The target, a MarR-family transcriptional regulator from Alphaproteobacteria: MVPEERLIQWMEALEAYARDWDKVFEGHPHYFTQEYWYLFVGVVTSAWEGRSLTINAACQMMKTGSARTREDRLKKAVQDGYLLKVRSESDRRTTYVMPSEMLESKIRGHLERTYLRTAEAFLPHQKNGQA

The starting design, a 72-residue minibinder: SGVSDREVRLQILKTAVRVIESGEIRDVDEIAREVQRRVRRWLRERGAEARDYGGFEFYAFIFTLPAHLALN

Predicted starting complex, target first:
């Protein structure tokens, strides 16, 4: 059984994760949702892995909502400059979804900061300077 | 109401751990929905369900996903 004090520390790390996400999107509640987390993290990590996502594949990252709702979420993210629609050079009928440089930078920074914060809280580190 | 946002978020985390440890639900999105259902019941029992706890669903998701990965 995990001690309550350890659970509180973990809760604080997860709160910091959520608050960091909120700050990345300047506190706009529109992007403070599970569906945009799936969409943005999915698109960015797919790009890092060298995978091209069609519009349909990007919409399928989201777990809830009608097809129209998912398309509207994607459209809003494109309008706000987070996602780009890019036509395939080899198949001009195909449109891919890519993160903008702005979104990639924001998501990279978010993941790095929250990784380091979590590592600081839960990995053994020096005890020689502080009790 | 007498339930703070911090208390709600702690209850979310405790509930997520319990649901995950039971092993009865394996899909993370289903786990997050079950966590929401249980925490809303917990709030109702305290007369606090009517309050708007901004970001409730997102906190339920964010608290559930890392716990699910760590415990499975």
């Amino acid at each position: 059984m995990v001690p309550e004090e350890r659970l509180i520390q973990w809760m604080e790390a997860l709160e910091a994760y959520a608050r960091d996400w909120d700050k990345v999107f300047e506190g706009h509640p529109h992007y403070f949702t599970q569906e945009y987390w799936y969409l943005f993290v999915g698109v960015v990590t797919s790009a890092w892995e060298g995978r091209s996502l069609t519009i349909n594949a990007a919409c399928q990252m989201m777990k809830t909502g009608s097809a129209r709702t998912r398309e509207d979420r994607l459209k809003k993210a494109v309008q706000d400059g987070y996602l780009l629609k890019v036509r395939s050079e080899s198949d001009r009928r195909t449109t891919y979804v890519m993160p903008s440089e702005m979104l990639e930078s924001k998501i990279r920074g978010h993941l790095e900061r929250t990784y380091l914060r979590t590592a600081e809280a839960f990995l053994p580190h020096q005890k020689n300077g502080q009790a | 109401s007498g339930v703070s946002d911090r208390e709600v978020r702690l209850q979310i985390l405790k509930t997520a751990v319990r649901v995950i440890e039971s092993g009865e639900i394996r899909d993370v999105d289903e786990i997050a929905r079950e966590v929401q259902r249980r925490v809303r019941r917990w709030l109702r029992e305290r007369g606090a369900e009517a309050r708007d706890y901004g970001g409730f669903e997102f906190y339920a998701f964010i608290f559930t996903l890392p716990a699910h990965l760590a415990l499975n």

The site is a largely helical surface of the target, where Trp10, Met11, Leu14, Tyr17, Phe32, Trp37 and Tyr38 offer hydrophobic contact and Glu4, Glu12 and Glu15 supply negative charge. The binder lays its third helix along the hydrophobic patch and meets the glutamates with its first. Each mutant is compared with the reference, meaning the best design so far. However plausible they look, all structures and binding effects here are computed, not measured.

Consider Lys14Glu. Its predicted affinity is lower than that of the reference. Lys14, in the binder's first helix, forms a salt bridge with the target's Glu4. The mutant yields no reliable model of the complex, but reversing the charge presumably turns that attraction into repulsion.

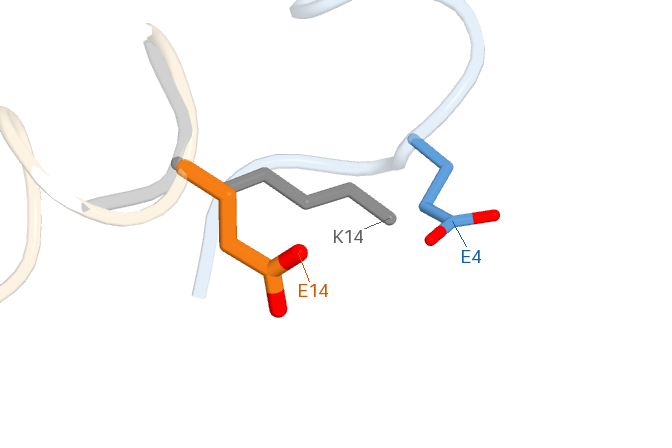
Lys14Glu laid onto the reference pose near Glu4, with the old side chain gray, the new one orange and target residues blue. These views use one predicted model apiece and draw its polar contacts as dashes; a bond that most other predictions lack is treated as absent in the text.

One would expect Phe61Tyr to bind more weakly than the reference. Phe61, in the third helix, rests against the target's Gln34, Trp37 and Tyr38. The mutant cannot be placed with confidence; perhaps the added hydroxyl lacks room or a hydrogen-bonding partner.

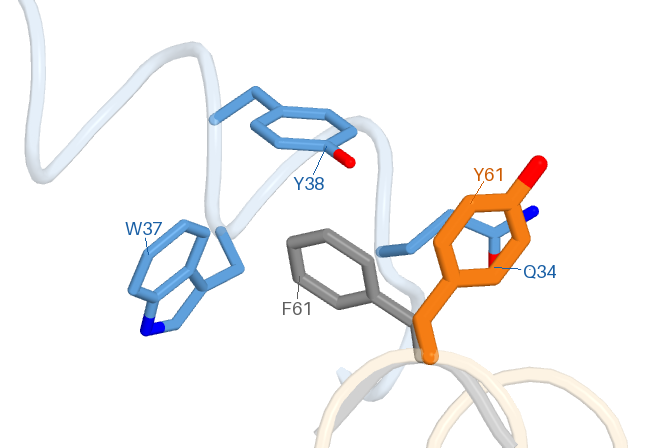
Phe61Tyr with the target's Gln34, Trp37 and Tyr38.

The Leu13Lys mutant is predicted to bind less strongly. Leu13, in the first helix, covers the target's Trp10 and Met11. No dependable pose emerges for the mutant, and the likely trouble is the cost of burying a charge against those nonpolar side chains.

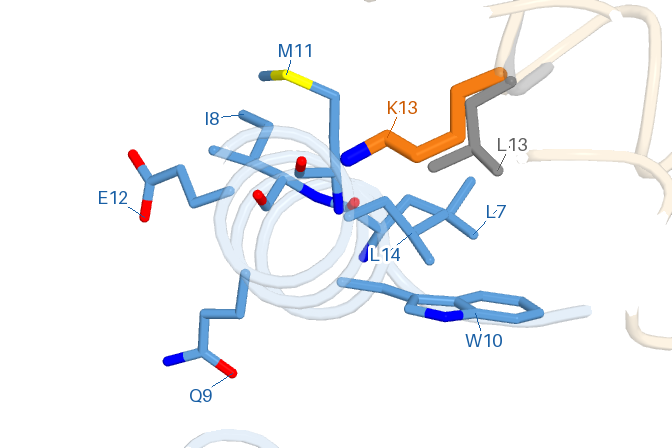
Leu13Lys laid onto the reference pose, near the target's Leu7, Trp10, Met11 and Leu14.

Modelled binding after Phe58Leu is weaker. The Phe58 ring, in the third helix, nestles among the target's Ala18, Trp21, Phe32, Thr33, Gln34 and Trp37. The mutant's position is uncertain, but a smaller, branched side chain probably cannot fill this aromatic-lined pocket.

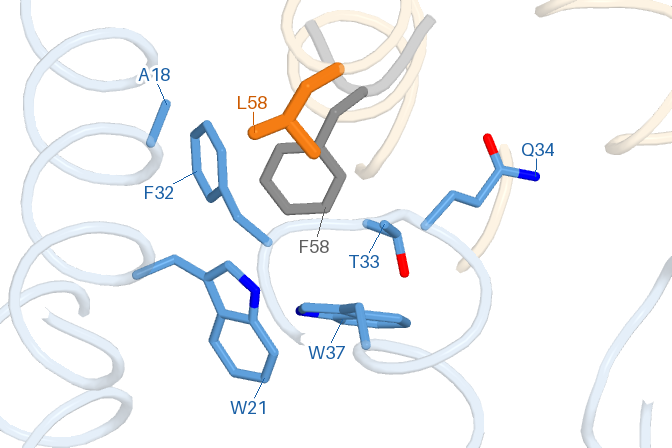
Phe58Leu among the target's Ala18, Trp21, Phe32, Thr33, Gln34 and Trp37.

With Phe61Glu in place, the binder is predicted to fall far behind the reference. There is no trustworthy complex to inspect. I infer that losing the ring and bringing a carboxylate up to the target's Trp37 and Tyr38 costs both hydrophobic contact and the energy of stripping water from a charge.

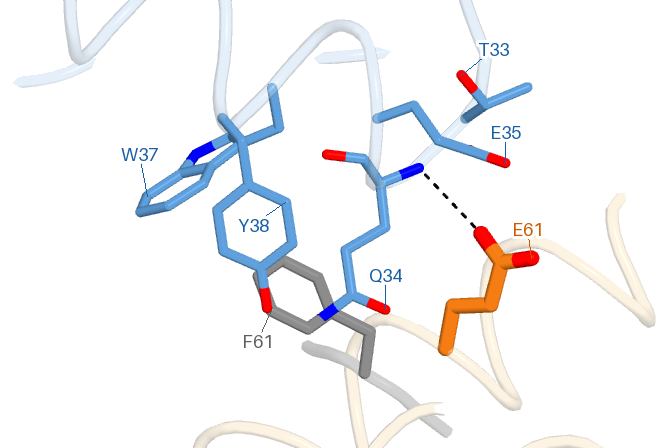
Phe61Glu beside the target's Gln34, Glu35, Trp37 and Tyr38.

Here is what Tyr59Asn does in the prediction: it lowers affinity sharply. Tyr59, in the third helix, lies against the target's Ala18 and Phe32. The mutant settles into no convincing pose, and a short polar amide would be a poor replacement for that broad ring.

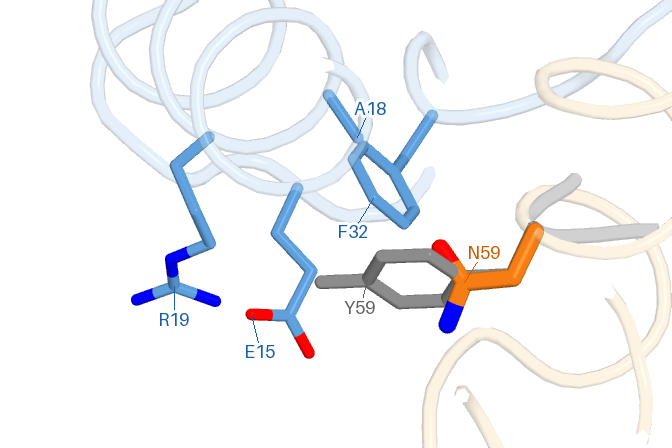
Tyr59Asn laid onto the reference pose, near the target's Glu15, Ala18, Arg19 and Phe32.

Consider Gly54Arg. The computed affinity rises. Gly54, in the loop before the third helix, makes no lasting contact with the target, whereas arginine reaches the target's Asp22 and forms a salt bridge. This seems to add an interaction at the rim without disturbing the core. The mutant becomes the reference, so Arg54 is carried forward.

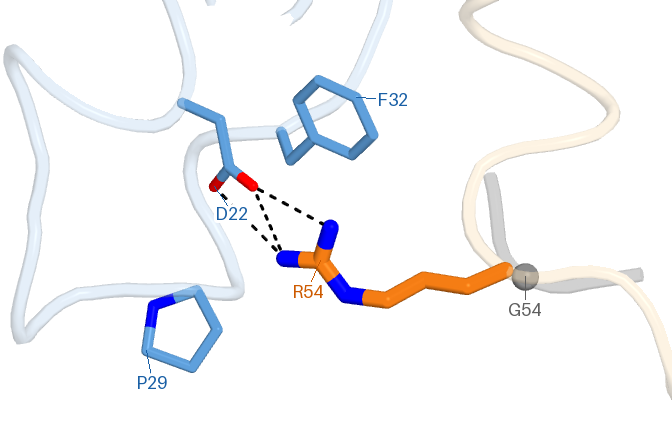
Gly54Arg with the target's Asp22, Pro29 and Phe32.

One would expect Arg9Tyr to bind less tightly than this new reference. Arg9, in the first helix, lies along the target's Glu15 and pairs with its charge. Tyrosine still touches Glu15 and adds contact with Met11, but that apparently does not repay the lost salt bridge.

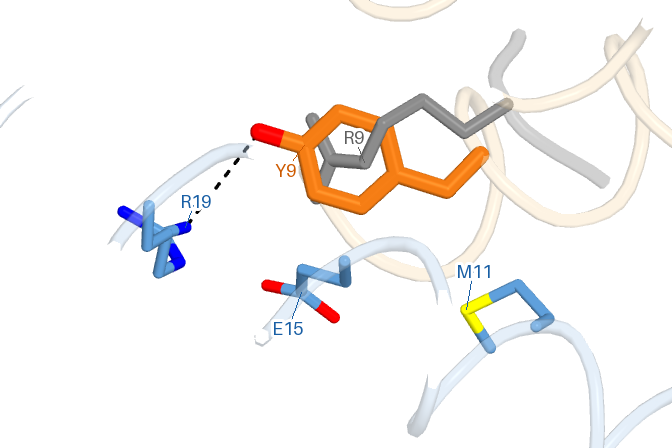
Arg9Tyr with the target's Met11, Glu15 and Arg19.

The Phe63Met mutant is predicted to bind about as strongly as the reference. Phe63, in the third helix, contacts the target's Met11, Leu14 and Glu15. Methionine gives up Glu15 but keeps the hydrophobic partners, and its long, flexible chain seems an adequate stand-in. With no clear gain, Phe63 stays.

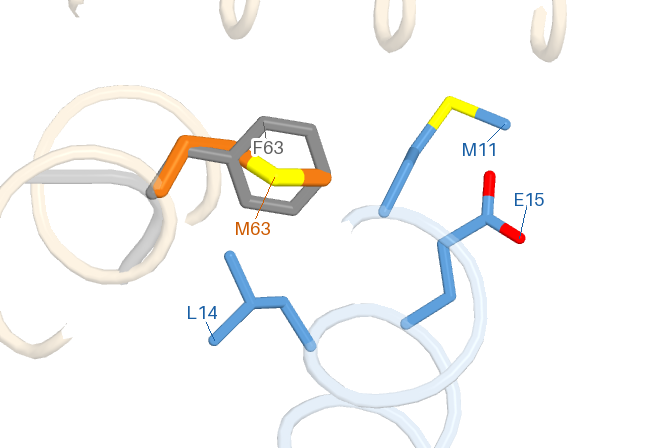
Phe63Met with the target's Met11, Leu14 and Glu15.

Predicted binding after Phe63Tyr is weaker. Tyrosine keeps the target's Leu14 and gains a hydrogen bond to Glu15, but loses Met11. The hydroxyl may draw the ring away from its hydrophobic seat, and a hydrogen bond that competes with water can be poor compensation.

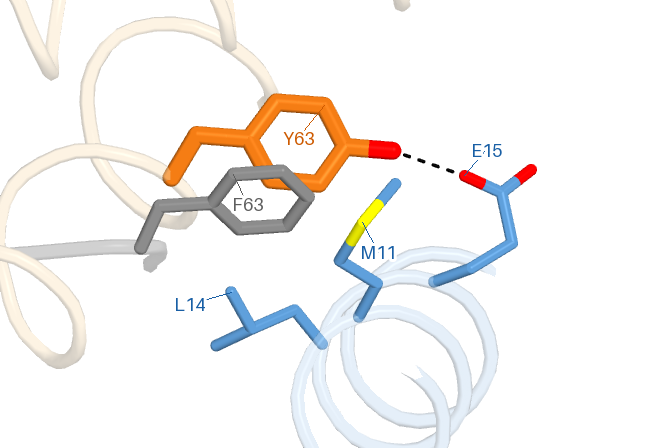
Phe63Tyr with the target's Met11, Leu14 and Glu15.

With Ile62Tyr in place, the binder appears in the model to roughly match the reference. Ile62, in the third helix, touches the target's Leu14 and Tyr17. Tyrosine keeps Tyr17, exchanges Leu14 for Ala18 and Trp37, and hydrogen-bonds to His110. Meanwhile the target's Trp10 loses the binder's Pro66 and gains its Leu71. These changes seem to cancel, and Ile62 is retained.

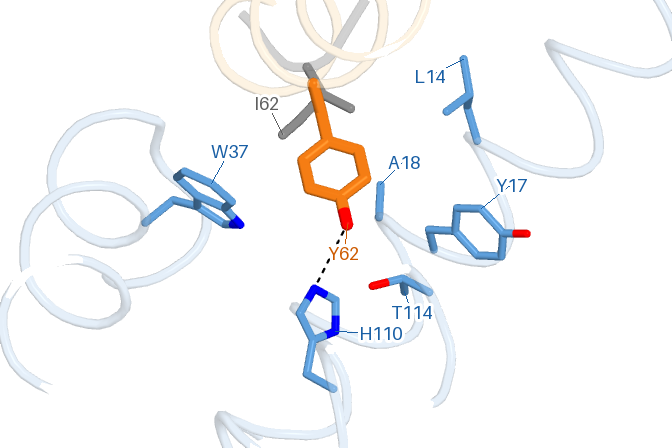
Ile62Tyr with the target's Leu14, Tyr17, Ala18, Trp37 and His110.

As for Phe63Leu, it lowers the predicted affinity. Leucine keeps the target's Met11 and Leu14 and loses Glu15, just as methionine does, so those contacts alone do not explain the difference. The binder's Leu13 also loses touch with the target's Trp10, hinting that the shorter, branched side chain unsettles the neighboring fit.

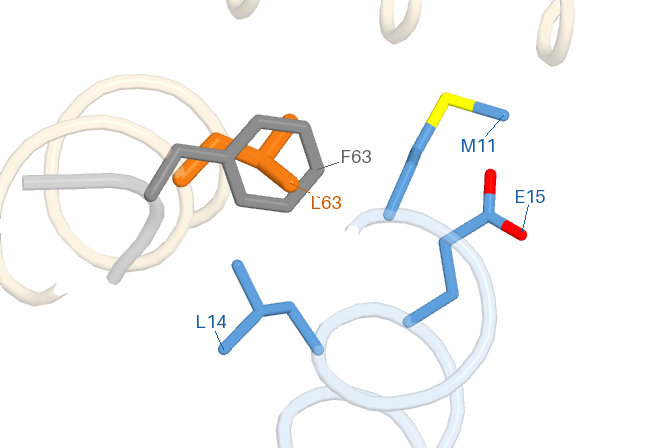
Phe63Leu with the target's Met11, Leu14 and Glu15.

Consider Phe61Met. The modelled affinity is essentially unchanged. Methionine meets the same target residues as the ring, Gln34, Trp37 and Tyr38, although Asp29 in the binder's second helix loses its hydrogen bond to Gln34 and its snug contact with Tyr38. Taken with tyrosine and glutamate, this suggests that nonpolar bulk matters more here than aromaticity. The reference keeps Phe61.

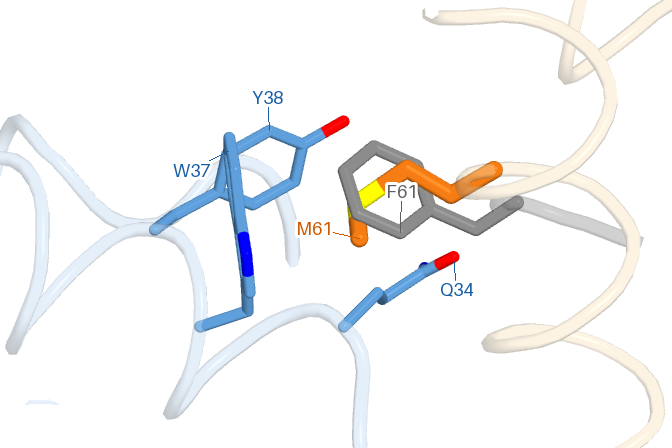
Phe61Met with the target's Gln34, Trp37 and Tyr38.

One would expect Phe63Arg to bind far more weakly. The target's Glu15 might seem an inviting partner, but no credible complex results. Most likely the position is too enclosed by the target's Met11 and Leu14 to accommodate a charge.

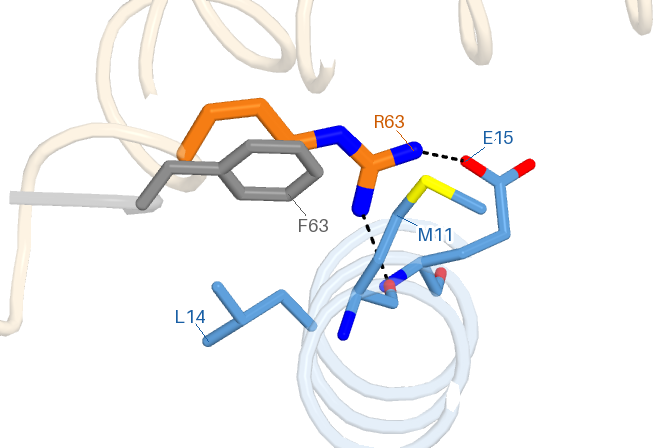
Phe63Arg with the target's Met11, Leu14 and Glu15.

The Leu10Phe mutant is predicted to bind more strongly. Leu10, in the first helix, reaches only the target's Met11, while phenylalanine also spreads over Leu7 and Ile8. The larger ring presumably buries hydrophobic surface that leucine leaves open. This mutant, carrying Arg54 and Phe10, is now the reference.

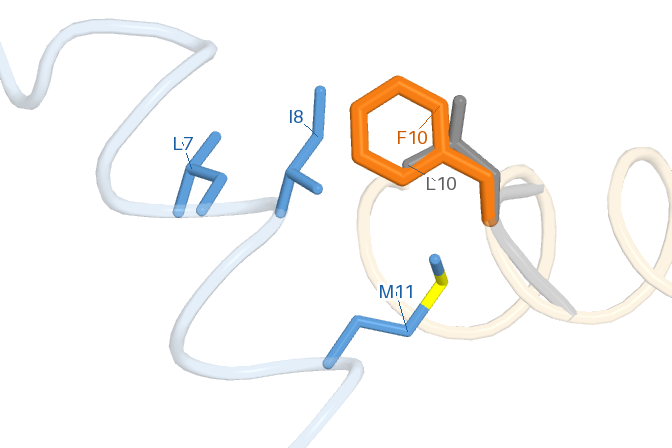
Leu10Phe with the target's Leu7, Ile8 and Met11.

Computed binding after Ile62Leu is about the same. In this reference Ile62 touches the target's Tyr17; leucine keeps that and adds Ala18, while the binder's Phe63 slips away from Glu15. As with tyrosine, the position seems to tolerate a new shape without profiting from it, and isoleucine stays.

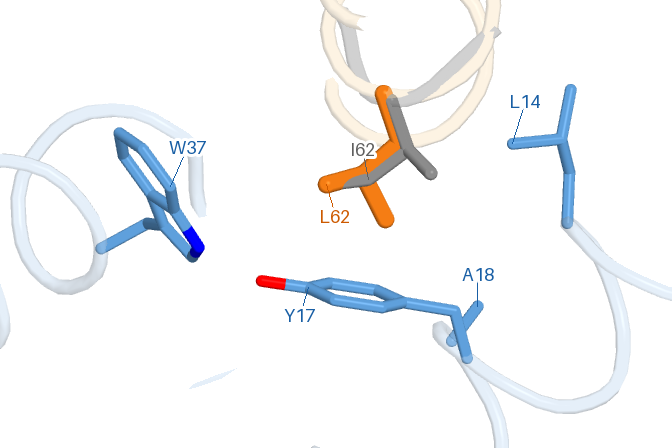
Ile62Leu with the target's Leu14, Tyr17, Ala18 and Trp37.

With Leu13Phe in place, the binder is predicted to underperform the reference. The ring touches the target's Leu7 and Met11, as Leu13 now does, but its neighbors suffer: the binder's Arg6 loses Met11, and its Phe10 loses Leu7 and Ile8. Extra bulk here probably props the first helix away from the target.

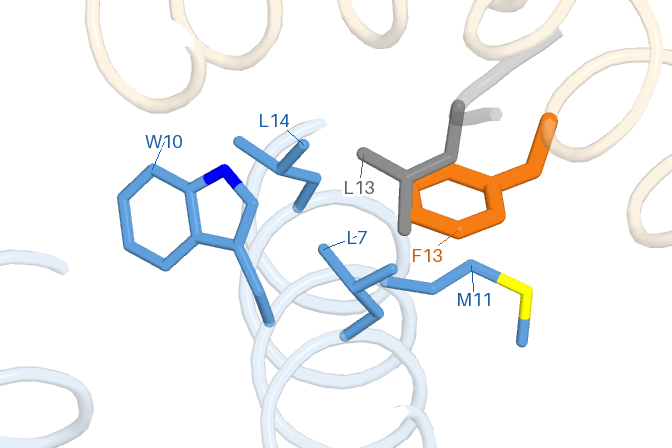
Leu13Phe with the target's Leu7, Trp10, Met11 and Leu14.

Here is what Pro66Phe does in the prediction: it raises affinity greatly. Pro66, in the third helix, touches the target's Trp10 and Leu14. Phenylalanine leaves Trp10, keeps Leu14 and extends to Tyr17, Thr118 and Phe122. Elsewhere the binder's Ala70 picks up Trp10, its Ile62 reaches Trp37 and its Phe10 meets Glu4, while Asp29 eases off the target's Lys63 and Phe63 off Glu15. The ring probably fills a hydrophobic recess beyond proline's reach, and restoring a backbone NH may also steady the helix. The substitution is kept.

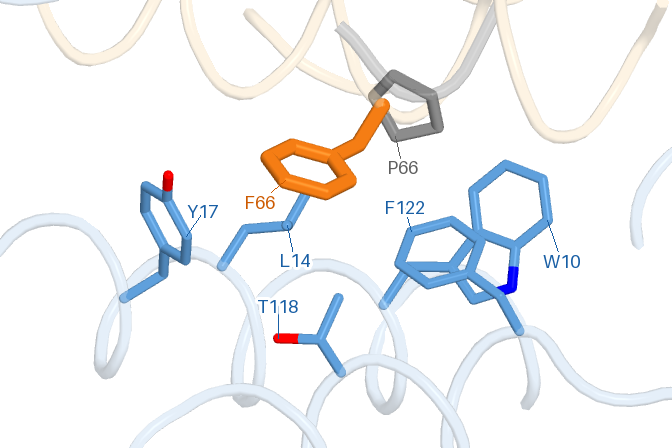
Pro66Phe with the target's Trp10, Leu14, Tyr17, Thr118 and Phe122.

The best design overall is Leu10Phe/Gly54Arg/Pro66Phe, which has a confidently modelled interface and is predicted to bind far better than the start. Its sequence: SGVSDREVRFQILKTAVRVIESGEIRDVDEIAREVQRRVRRWLRERGAEARDYRGFEFYAFIFTLFAHLALN

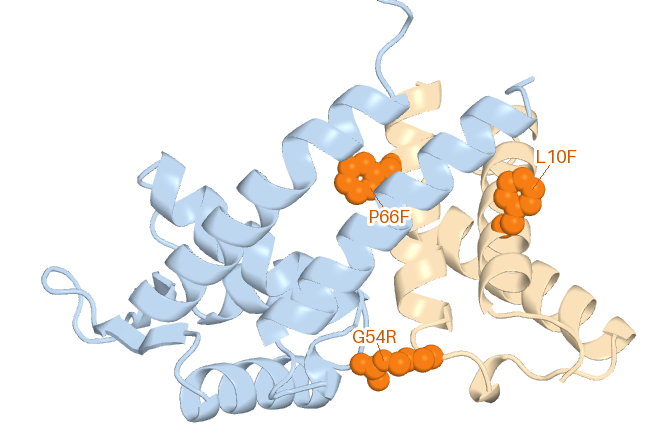
The final complex, with the target pale blue, the binder pale orange and the side chains that differ from the start as orange spheres.

For this target, the predictions favor a hydrophobic third helix, with rings at binder positions 58 and 59 against the target's Ala18 and Phe32, and phenylalanine at 66 reaching toward Tyr17 and Phe122. Positions 61 and 63 suit phenylalanine or methionine, while 62 accepts isoleucine, leucine or tyrosine. On the first helix, the models prefer phenylalanine at 10 and the more compact leucine at 13. Around this core they favor positive charge facing the target's acidic residues: Arg9 for Glu15, Arg54 for Asp22 and, judging from the starting design, Lys14 near Glu4.

The predictions argue against charge at 13, 61 or 63, a hydroxyl on the ring at 61 or 63, leucine at 58 or 63, a small polar residue at 59, and an acid at 14. They also caution against giving up a salt bridge for extra surface contact at 9, or adding bulk at 13 that dislodges its neighbors.